Designing a helical minibinder against a tautomerase family protein

How does a small protein grip a surface that is both greasy and charged? The target, a tautomerase family protein from Pseudomonadota, offers a helical stretch of leucines and alanines bordered by arginines. A partner has to cover the hydrocarbon without stranding those charges away from water.

Target sequence: MAQGVTVVFLHRPAAVYVAGAPSPSPRYRIVPTVPEGQYTEASRAALVKDVTDAVVRADGGSFEDVAPQVWVFPTEIPDGQWGSRGVIRPLPDIQAFIAGEHEREVGEERLARRRRVKALELLGGALDAARRGVD

Starting binder, 72 residues: SNNLSNEEKEKFLRKVFKKVLDYIVYYKKQGLKDEANFFIKEFEEAYKELEEILGISGEEILEEVKKERFGQ

Predicted complex (target, then binder):
């Protein structure tokens, strides 16, 4: 894994409000962002668990006290929506940049697989809409 | 559909066909021939079923959409 190209954006807000009142304890929002097609249901679940455990460990409190304050939003960026150095970059190029050139083909395959699923959902949705429009 | 005019059914099919062609063009531009062929086969099956459900022919509409996308 190409650790040298991982980018972390650290934000420290001046205040955090919960239910309209200032939070008495730290709140953590982690948004791991990857190209479209990279997550599976299983990998998202594992990532959330691992990130939460890491934050709890770094905080120093107990899991019971700290984990409720940790929100993790595994996020995918659709192809055509990732800009770098002033231009929109194809997601396989981003995957190769982040994870190494050997990952370019993996990125292409994952994107194509996700798009195949979406394309088939389009056909199924069209049939469902036609049936519902008839009754 | 009992609730749709033929004009509305044609508009619906046109919208679907435009989206289908977007996917096919994407696959071909990426060199993903097997994916394109698979999706075309699935579309052909869905297309026939759509015509049966809607009670209209989509052939002229599909040709118009292809012409708009790829030119004369």
């Amino acid at each position: 894994m190409a650790q040298g190209v991982t980018v972390v954006f650290l934000h420290r807000p001046a205040a955090v409000y919960v239910a309209g009142a200032p939070s008495p304890s730290p709140r953590y929002r982690i948004v791991p962002t990857v190209p479209e097609g990279q997550y599976t249901e299983a990998s998202r679940a594992a990532l959330v668990k691992d990130v939460t455990d890491a934050v709890v460990r770094a905080d120093g409190g107990s899991f019971e006290d700290v984990a409720p304050q940790v929100w993790v939003f595994p996020t995918e960026i659709p192809d055509g929506q990732w800009g770098s150095r002033g231009v929109i970059r194809p997601l396989p190029d981003i995957q190769a940049f982040i994870a190494g050139e050997h990952e370019r083909e993996v990125g292409e395959e994952r994107l194509a697989r996700r798009r195949r699923v979406k394309a088939l959902e389009l056909l199924g949705g069209a049939l469902d809409a036609a049936r519902r429009g008839v009754d | 559909s009992n609730n749709l005019s033929n004009e509305e059914k044609e508009k619906f099919l046109r919208k679907v066909f435009k989206k289908v062609l977007d996917y096919i063009v994407y696959y071909k531009k990426q060199g993903l021939k097997d994916e394109a062929n698979f999706f075309i086969k699935e579309f052909e099956e869905a297309y026939k079923e759509l015509e049966e459900i809607l009670g209209i022919s989509g052939e002229e509409i599909l040709e118009e959409v292809k012409k708009e996308r790829f030119g004369q």

All structures here are models, and every effect on binding is calculated rather than measured. Each mutant is made from, and compared with, the reference, meaning the best design so far.

Mutant 1. F to Y at position 12, A to W at 46 and L to V at 50 together come out behind in the prediction. Neither this mutant nor the starting binder is placed reliably on the target, so contacts cannot explain the loss.

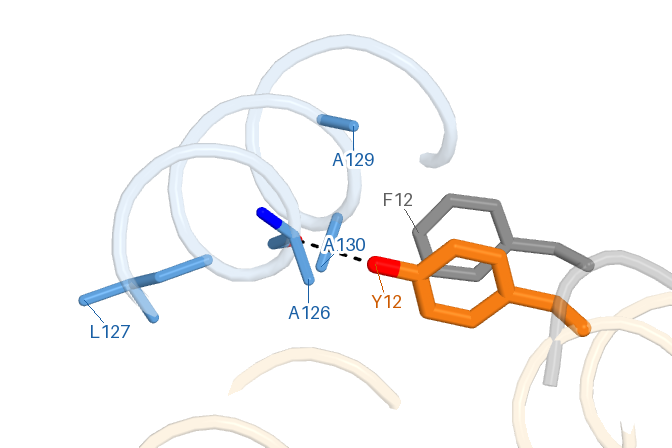
F to Y at binder position 12 near target A126, L127, A129 and A130, with the old side chain gray, the new one orange and target residues blue. The close-ups each come from a single predicted structure, whose polar contacts are dashed; only those that persist from model to model count as bonds in the text.

Mutant 2. With Y to E at position 23, E to R at 49 and L to Y at 50, the predicted effect is negative. Charge changes on both binder helices, but the binding mode stays uncertain and no cause can be assigned.

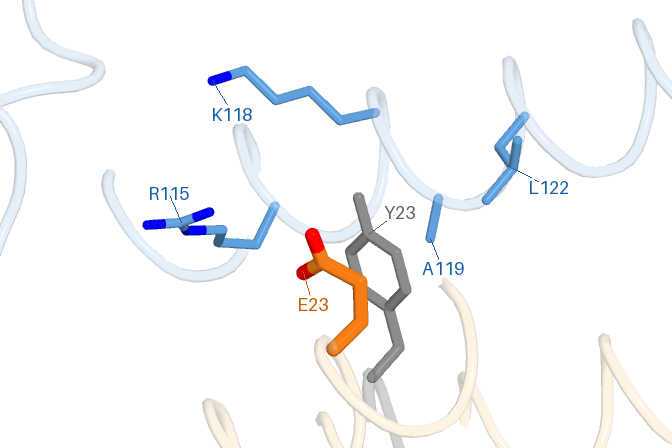
Y to E at position 23, beside target R115, K118, A119 and L122.

Mutant 3. E to K at position 42 leaves the prediction essentially unchanged. Reversing this charge on the second helix does nothing to settle where the binder sits.

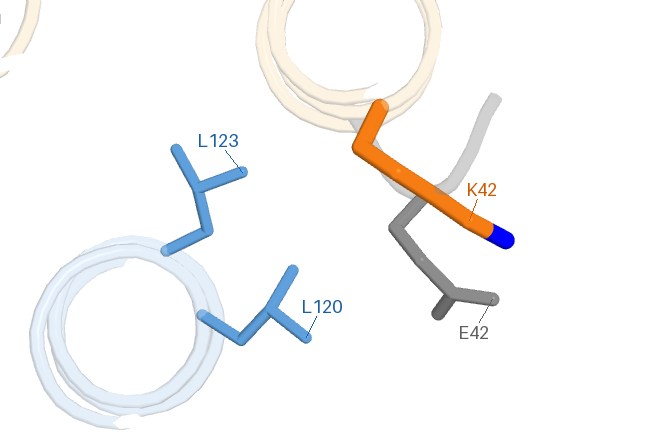
E to K at position 42, beside target L120 and L123.

Mutant 4. Combining K to F at position 19, Y to R at 27 and F to T at 39 gives a poorer predicted binder. Removing the rings at 27 and 39 may cost useful nonpolar surface, though there is no dependable complex to check this against.

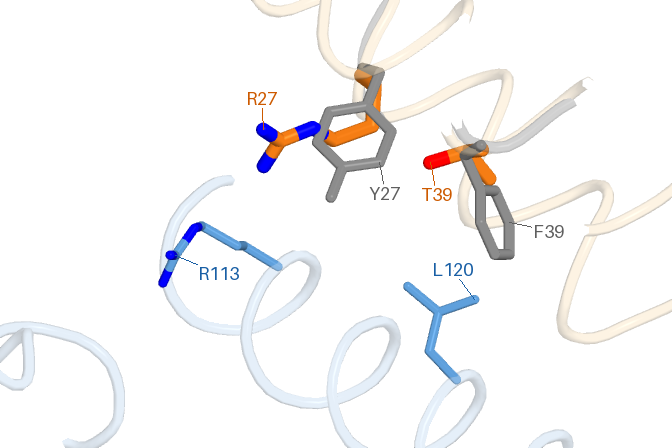
Y to R at position 27 and F to T at 39 in superimposed models, with target R113 and L120.

Mutant 5. L to S at position 50 comes out behind in the prediction. The placement is still unresolved, but a small polar group replaces a hydrophobic one, which could weaken either the binder's own core or an interface.

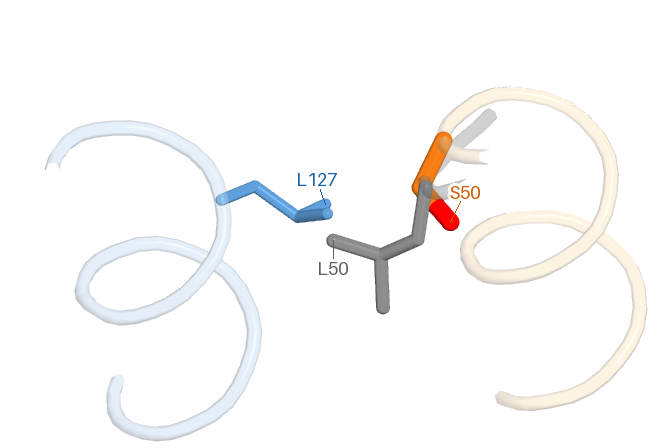
L to S at position 50 in superimposed models, with target L127.

Mutant 6. For S to L at position 1, Y to I at 23 and I to M at 53, the predicted effect is negative. Again no trustworthy contacts explain it, and the starting design remains the reference.

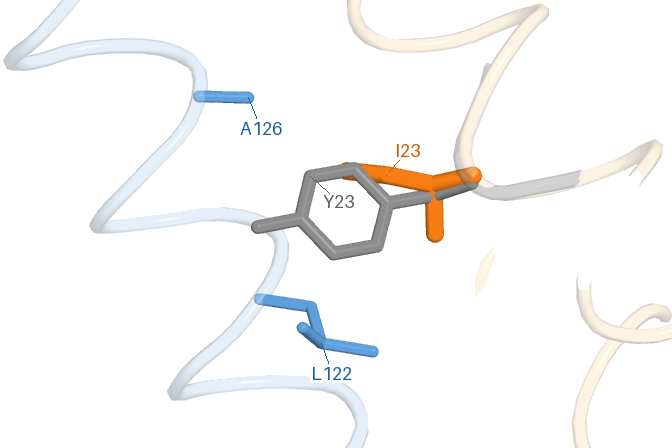
Y to I at position 23 in superimposed models, with target L122 and A126.

Mutant 7. V to A at position 20, Y to F at 27 and E to D at 35 make a far better predicted binder. A well-defined complex now appears. Binder F27, on the first helix, lies against target R115, R116 and A119, while D35, on the second, forms a salt bridge with R116. Binder A20 only grazes target L122. Plausibly, a ring without a hydroxyl suits the hydrocarbon stems of the arginines, and the short acid is well placed to meet a charged tip. The substitutions arrive together, so none can take the credit alone, and all three carry forward in the new reference.

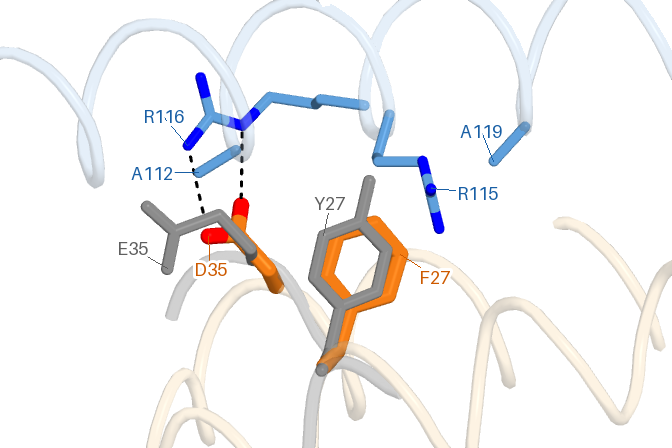
Y to F at position 27 and E to D at 35, with target A112, R115, R116 and A119.

Mutant 8. S to G at position 1 makes no real difference to the prediction. Neither residue holds a lasting target contact in this comparison, as one might expect at a loose chain end. Serine stays.

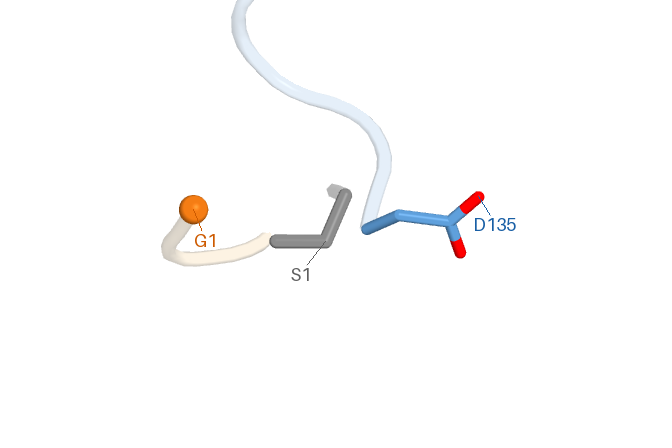
S to G at position 1 in superimposed models, with target D135.

Mutant 9. F to I at position 39 comes out level in the prediction. On the second helix, the phenylalanine covers target A119 and L123, whereas isoleucine covers A119 and L120. Elsewhere, binder F27 gains target A112 and binder A46 gains L127. The contacts seem to be redistributed without net benefit, and the reference keeps F39.

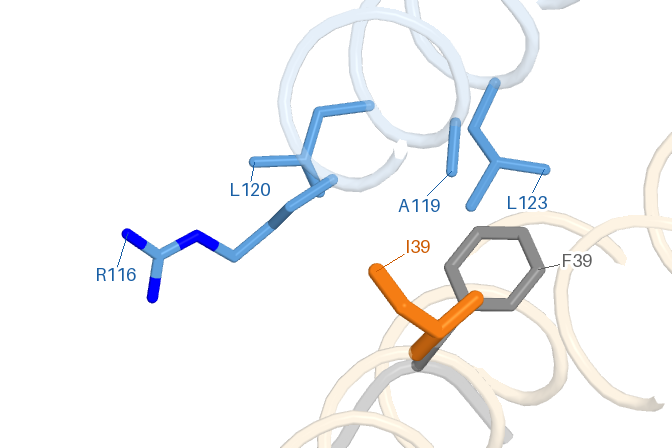
F to I at position 39, with target R116, A119, L120 and L123.

Mutant 10. Y to W at position 26 comes out ahead in the prediction. Both rings, projecting from the first helix, rest against target L111, A112 and R115. Tyrosine hydrogen-bonds to the backbone of A112, while tryptophan bonds instead to D79, in a target loop. This gain belongs to a single substitution, probably because the indole offers a broader nonpolar face along with an NH that can reach the loop. The W26 mutant becomes the reference.

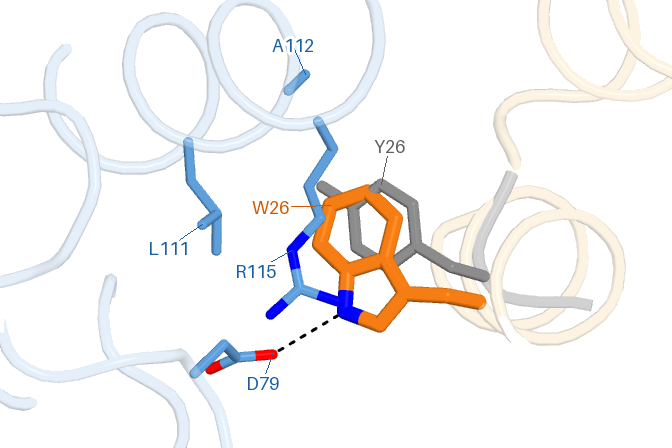
Y to W at position 26, with target D79, L111, A112 and R115.

Mutant 11. The predicted effect of E to D at position 42 is neutral. Either acid touches target L120, although binder F38 loses its contact with that leucine in the mutant. This edge of the interface appears forgiving, and E42 is retained.

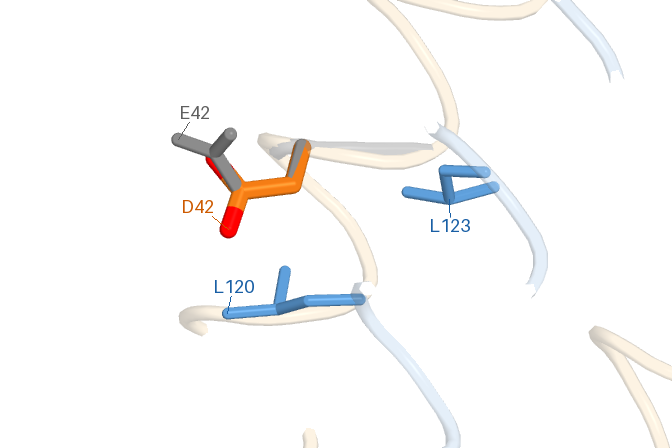
E to D at position 42, with target L120 and L123.

Mutant 12. F to H at position 27, F to Y at 38 and L to V at 50 yield a far poorer predicted binder. In the reference, F27 lies over target R115, R116 and A119, F38 meets L120, and L50 meets A126 and L127. The mutant no longer docks in any reliable way. Making both rings more polar while shortening the leucine may undermine the nonpolar face along its length, but the individual shares are unknown.

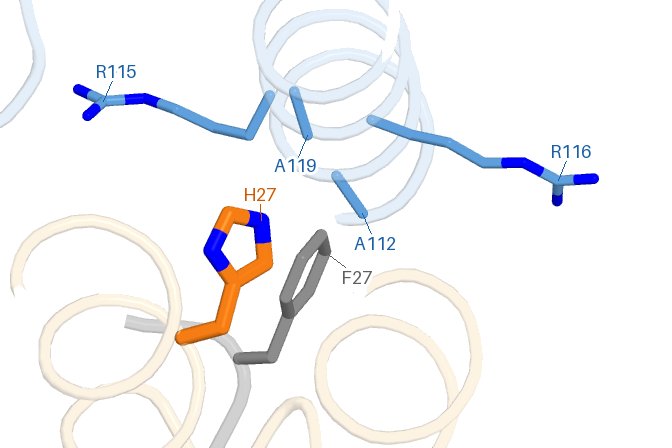
F to H at position 27, with target A112, R115, R116 and A119.

Mutant 13. K to R at position 19, E to D at 42 and L to V at 54 leave the binder about even in the prediction. Arginine leans on target L122 as lysine does, presumably through its aliphatic stem. D42 keeps target L120, and binder F38 again lets go of it. The shorter V54 only skims target A130, which leucine contacts more fully. These changes seem tolerable, but none is adopted.

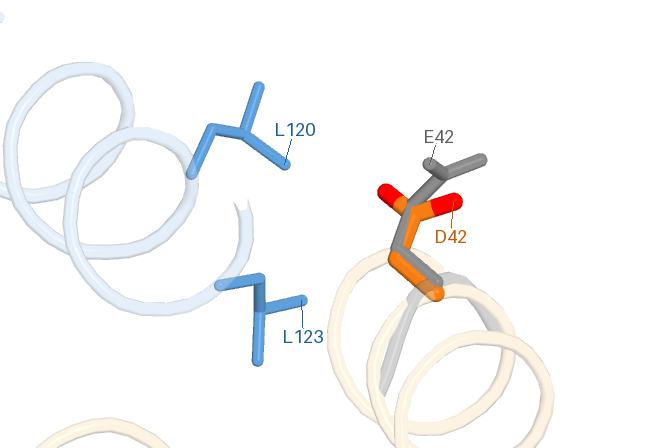
E to D at position 42, with target L120 and L123.

Mutant 14. With N to K at position 3, the prediction hardly moves. In the binder's opening loop, asparagine brushes target G133, and lysine brushes both G133 and D135. No salt bridge forms, so the added charge apparently brings little. The reference stands.

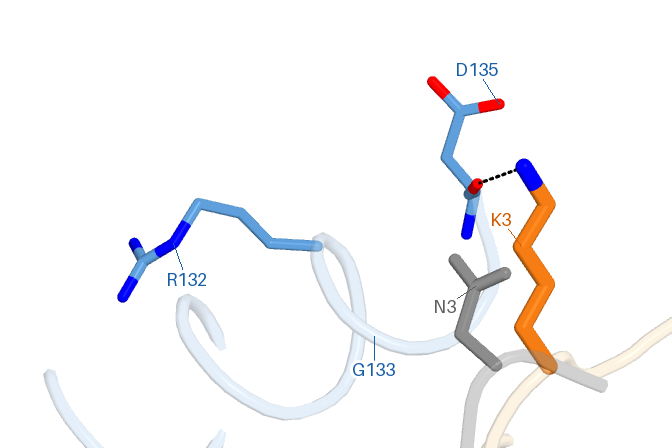
N to K at position 3, with target R132, G133 and D135.

Mutant 15. W to Y at position 26, Q to K at 30 and I to L at 53 come out behind in the prediction. Y26 keeps target L111, A112 and R115 but lacks the hydrogen bond to D79. K30 trades glutamine's faint touch on D79 for a salt bridge with target E108. L53 meets A130 and R131 as isoleucine does, but binder L54 loses A130. Given mutant 10, giving up tryptophan is a likely cause, and the new salt bridge does not rescue the combination.

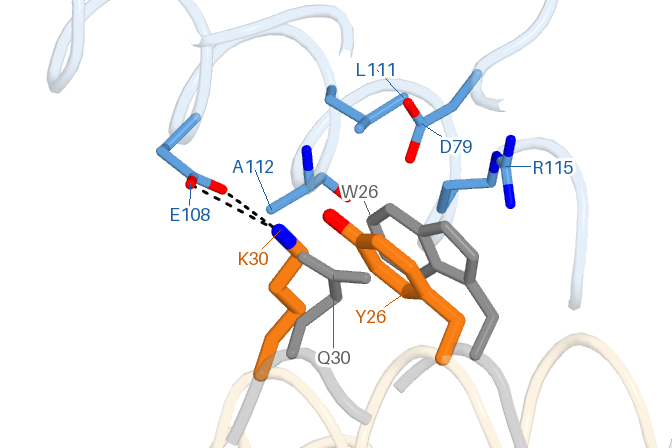
W to Y at position 26 and Q to K at 30, with target D79, E108, L111, A112 and R115.

Mutant 16. The predicted effect is negative for L to M at position 4, F to Y at 27 and L to F at 50. M4 keeps leucine's contact with target G133, and F50 adds A130 to A126 and L127. Y27, however, exchanges phenylalanine's packing across R115, R116 and A119 for a hydrogen bond to the R116 backbone, and binder D35 no longer nestles against R116. This fits the idea that the hydroxyl displaces the ring, although the bulkier F50 could also contribute.

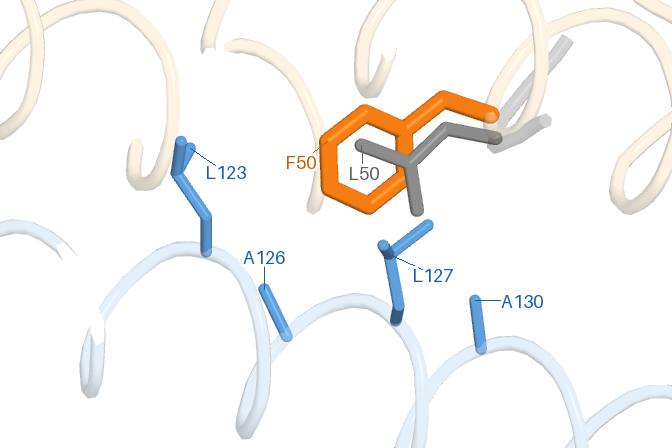
L to F at position 50, with target L123, A126, L127 and A130.

Mutant 17. Y to I at position 23, L to M at 50 and I to W at 53 come out far behind in the prediction. In the reference, Y23 spans target R115, K118, A119 and L122, L50 covers A126 and L127, and I53 meets A130 and R131. The mutant's placement becomes uncertain. Losing a broad ring on one helix and crowding the other with tryptophan could each be responsible.

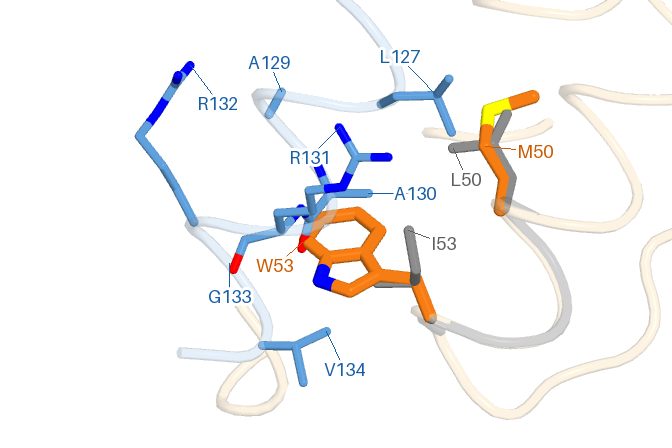
I to W at position 53 and L to M at 50 in superimposed models, with target L127 and A129 through V134.

The best design is mutant 10, a far better predicted binder than the start, with a confidently modelled interface. It carries V to A at position 20, Y to W at 26, Y to F at 27 and E to D at 35.

Final sequence: SNNLSNEEKEKFLRKVFKKALDYIVWFKKQGLKDDANFFIKEFEEAYKELEEILGISGEEILEEVKKERFGQ

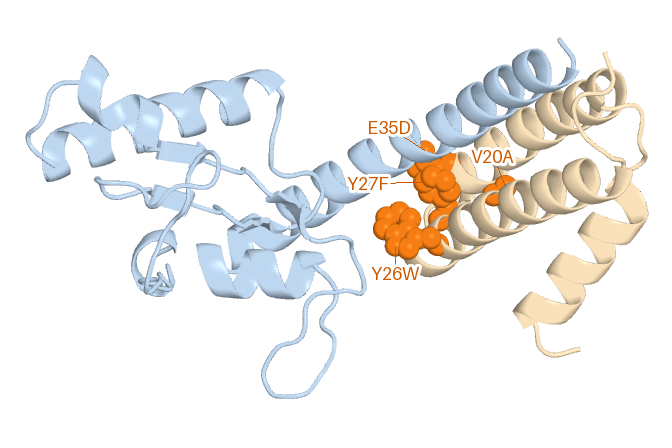
The final complex, with the target pale blue, the binder pale orange and side chains that differ from the start as orange spheres.

For this target, the predictions favor two helices laying a continuous nonpolar face along the stretch from L111 to A130. At one end, aromatic binder residues cover the arginine stems and nearby alanines: tyrosine at 23, phenylalanine at 27 and, best supported, tryptophan at 26, which also hydrogen-bonds to target D79. Binder F39, F43 and A46 surround target L123, while F12, V16, L50, I53 and L54 cover the region from A126 to A130. Acids suit the borders, with binder D35 pairing with target R116 and E49 with R131.

The models tolerate isoleucine at 39, conservative changes at 19, 42 and 54, and the substitutions tried alone near the binder's N terminus. They argue against more polar side chains at 27, removing the ring at 23, replacing leucine at 50 and adding a large ring at 53, though most of that evidence comes from combined substitutions. An extra hydrogen bond or salt bridge is not expected to pay if it comes at the cost of the nonpolar fit.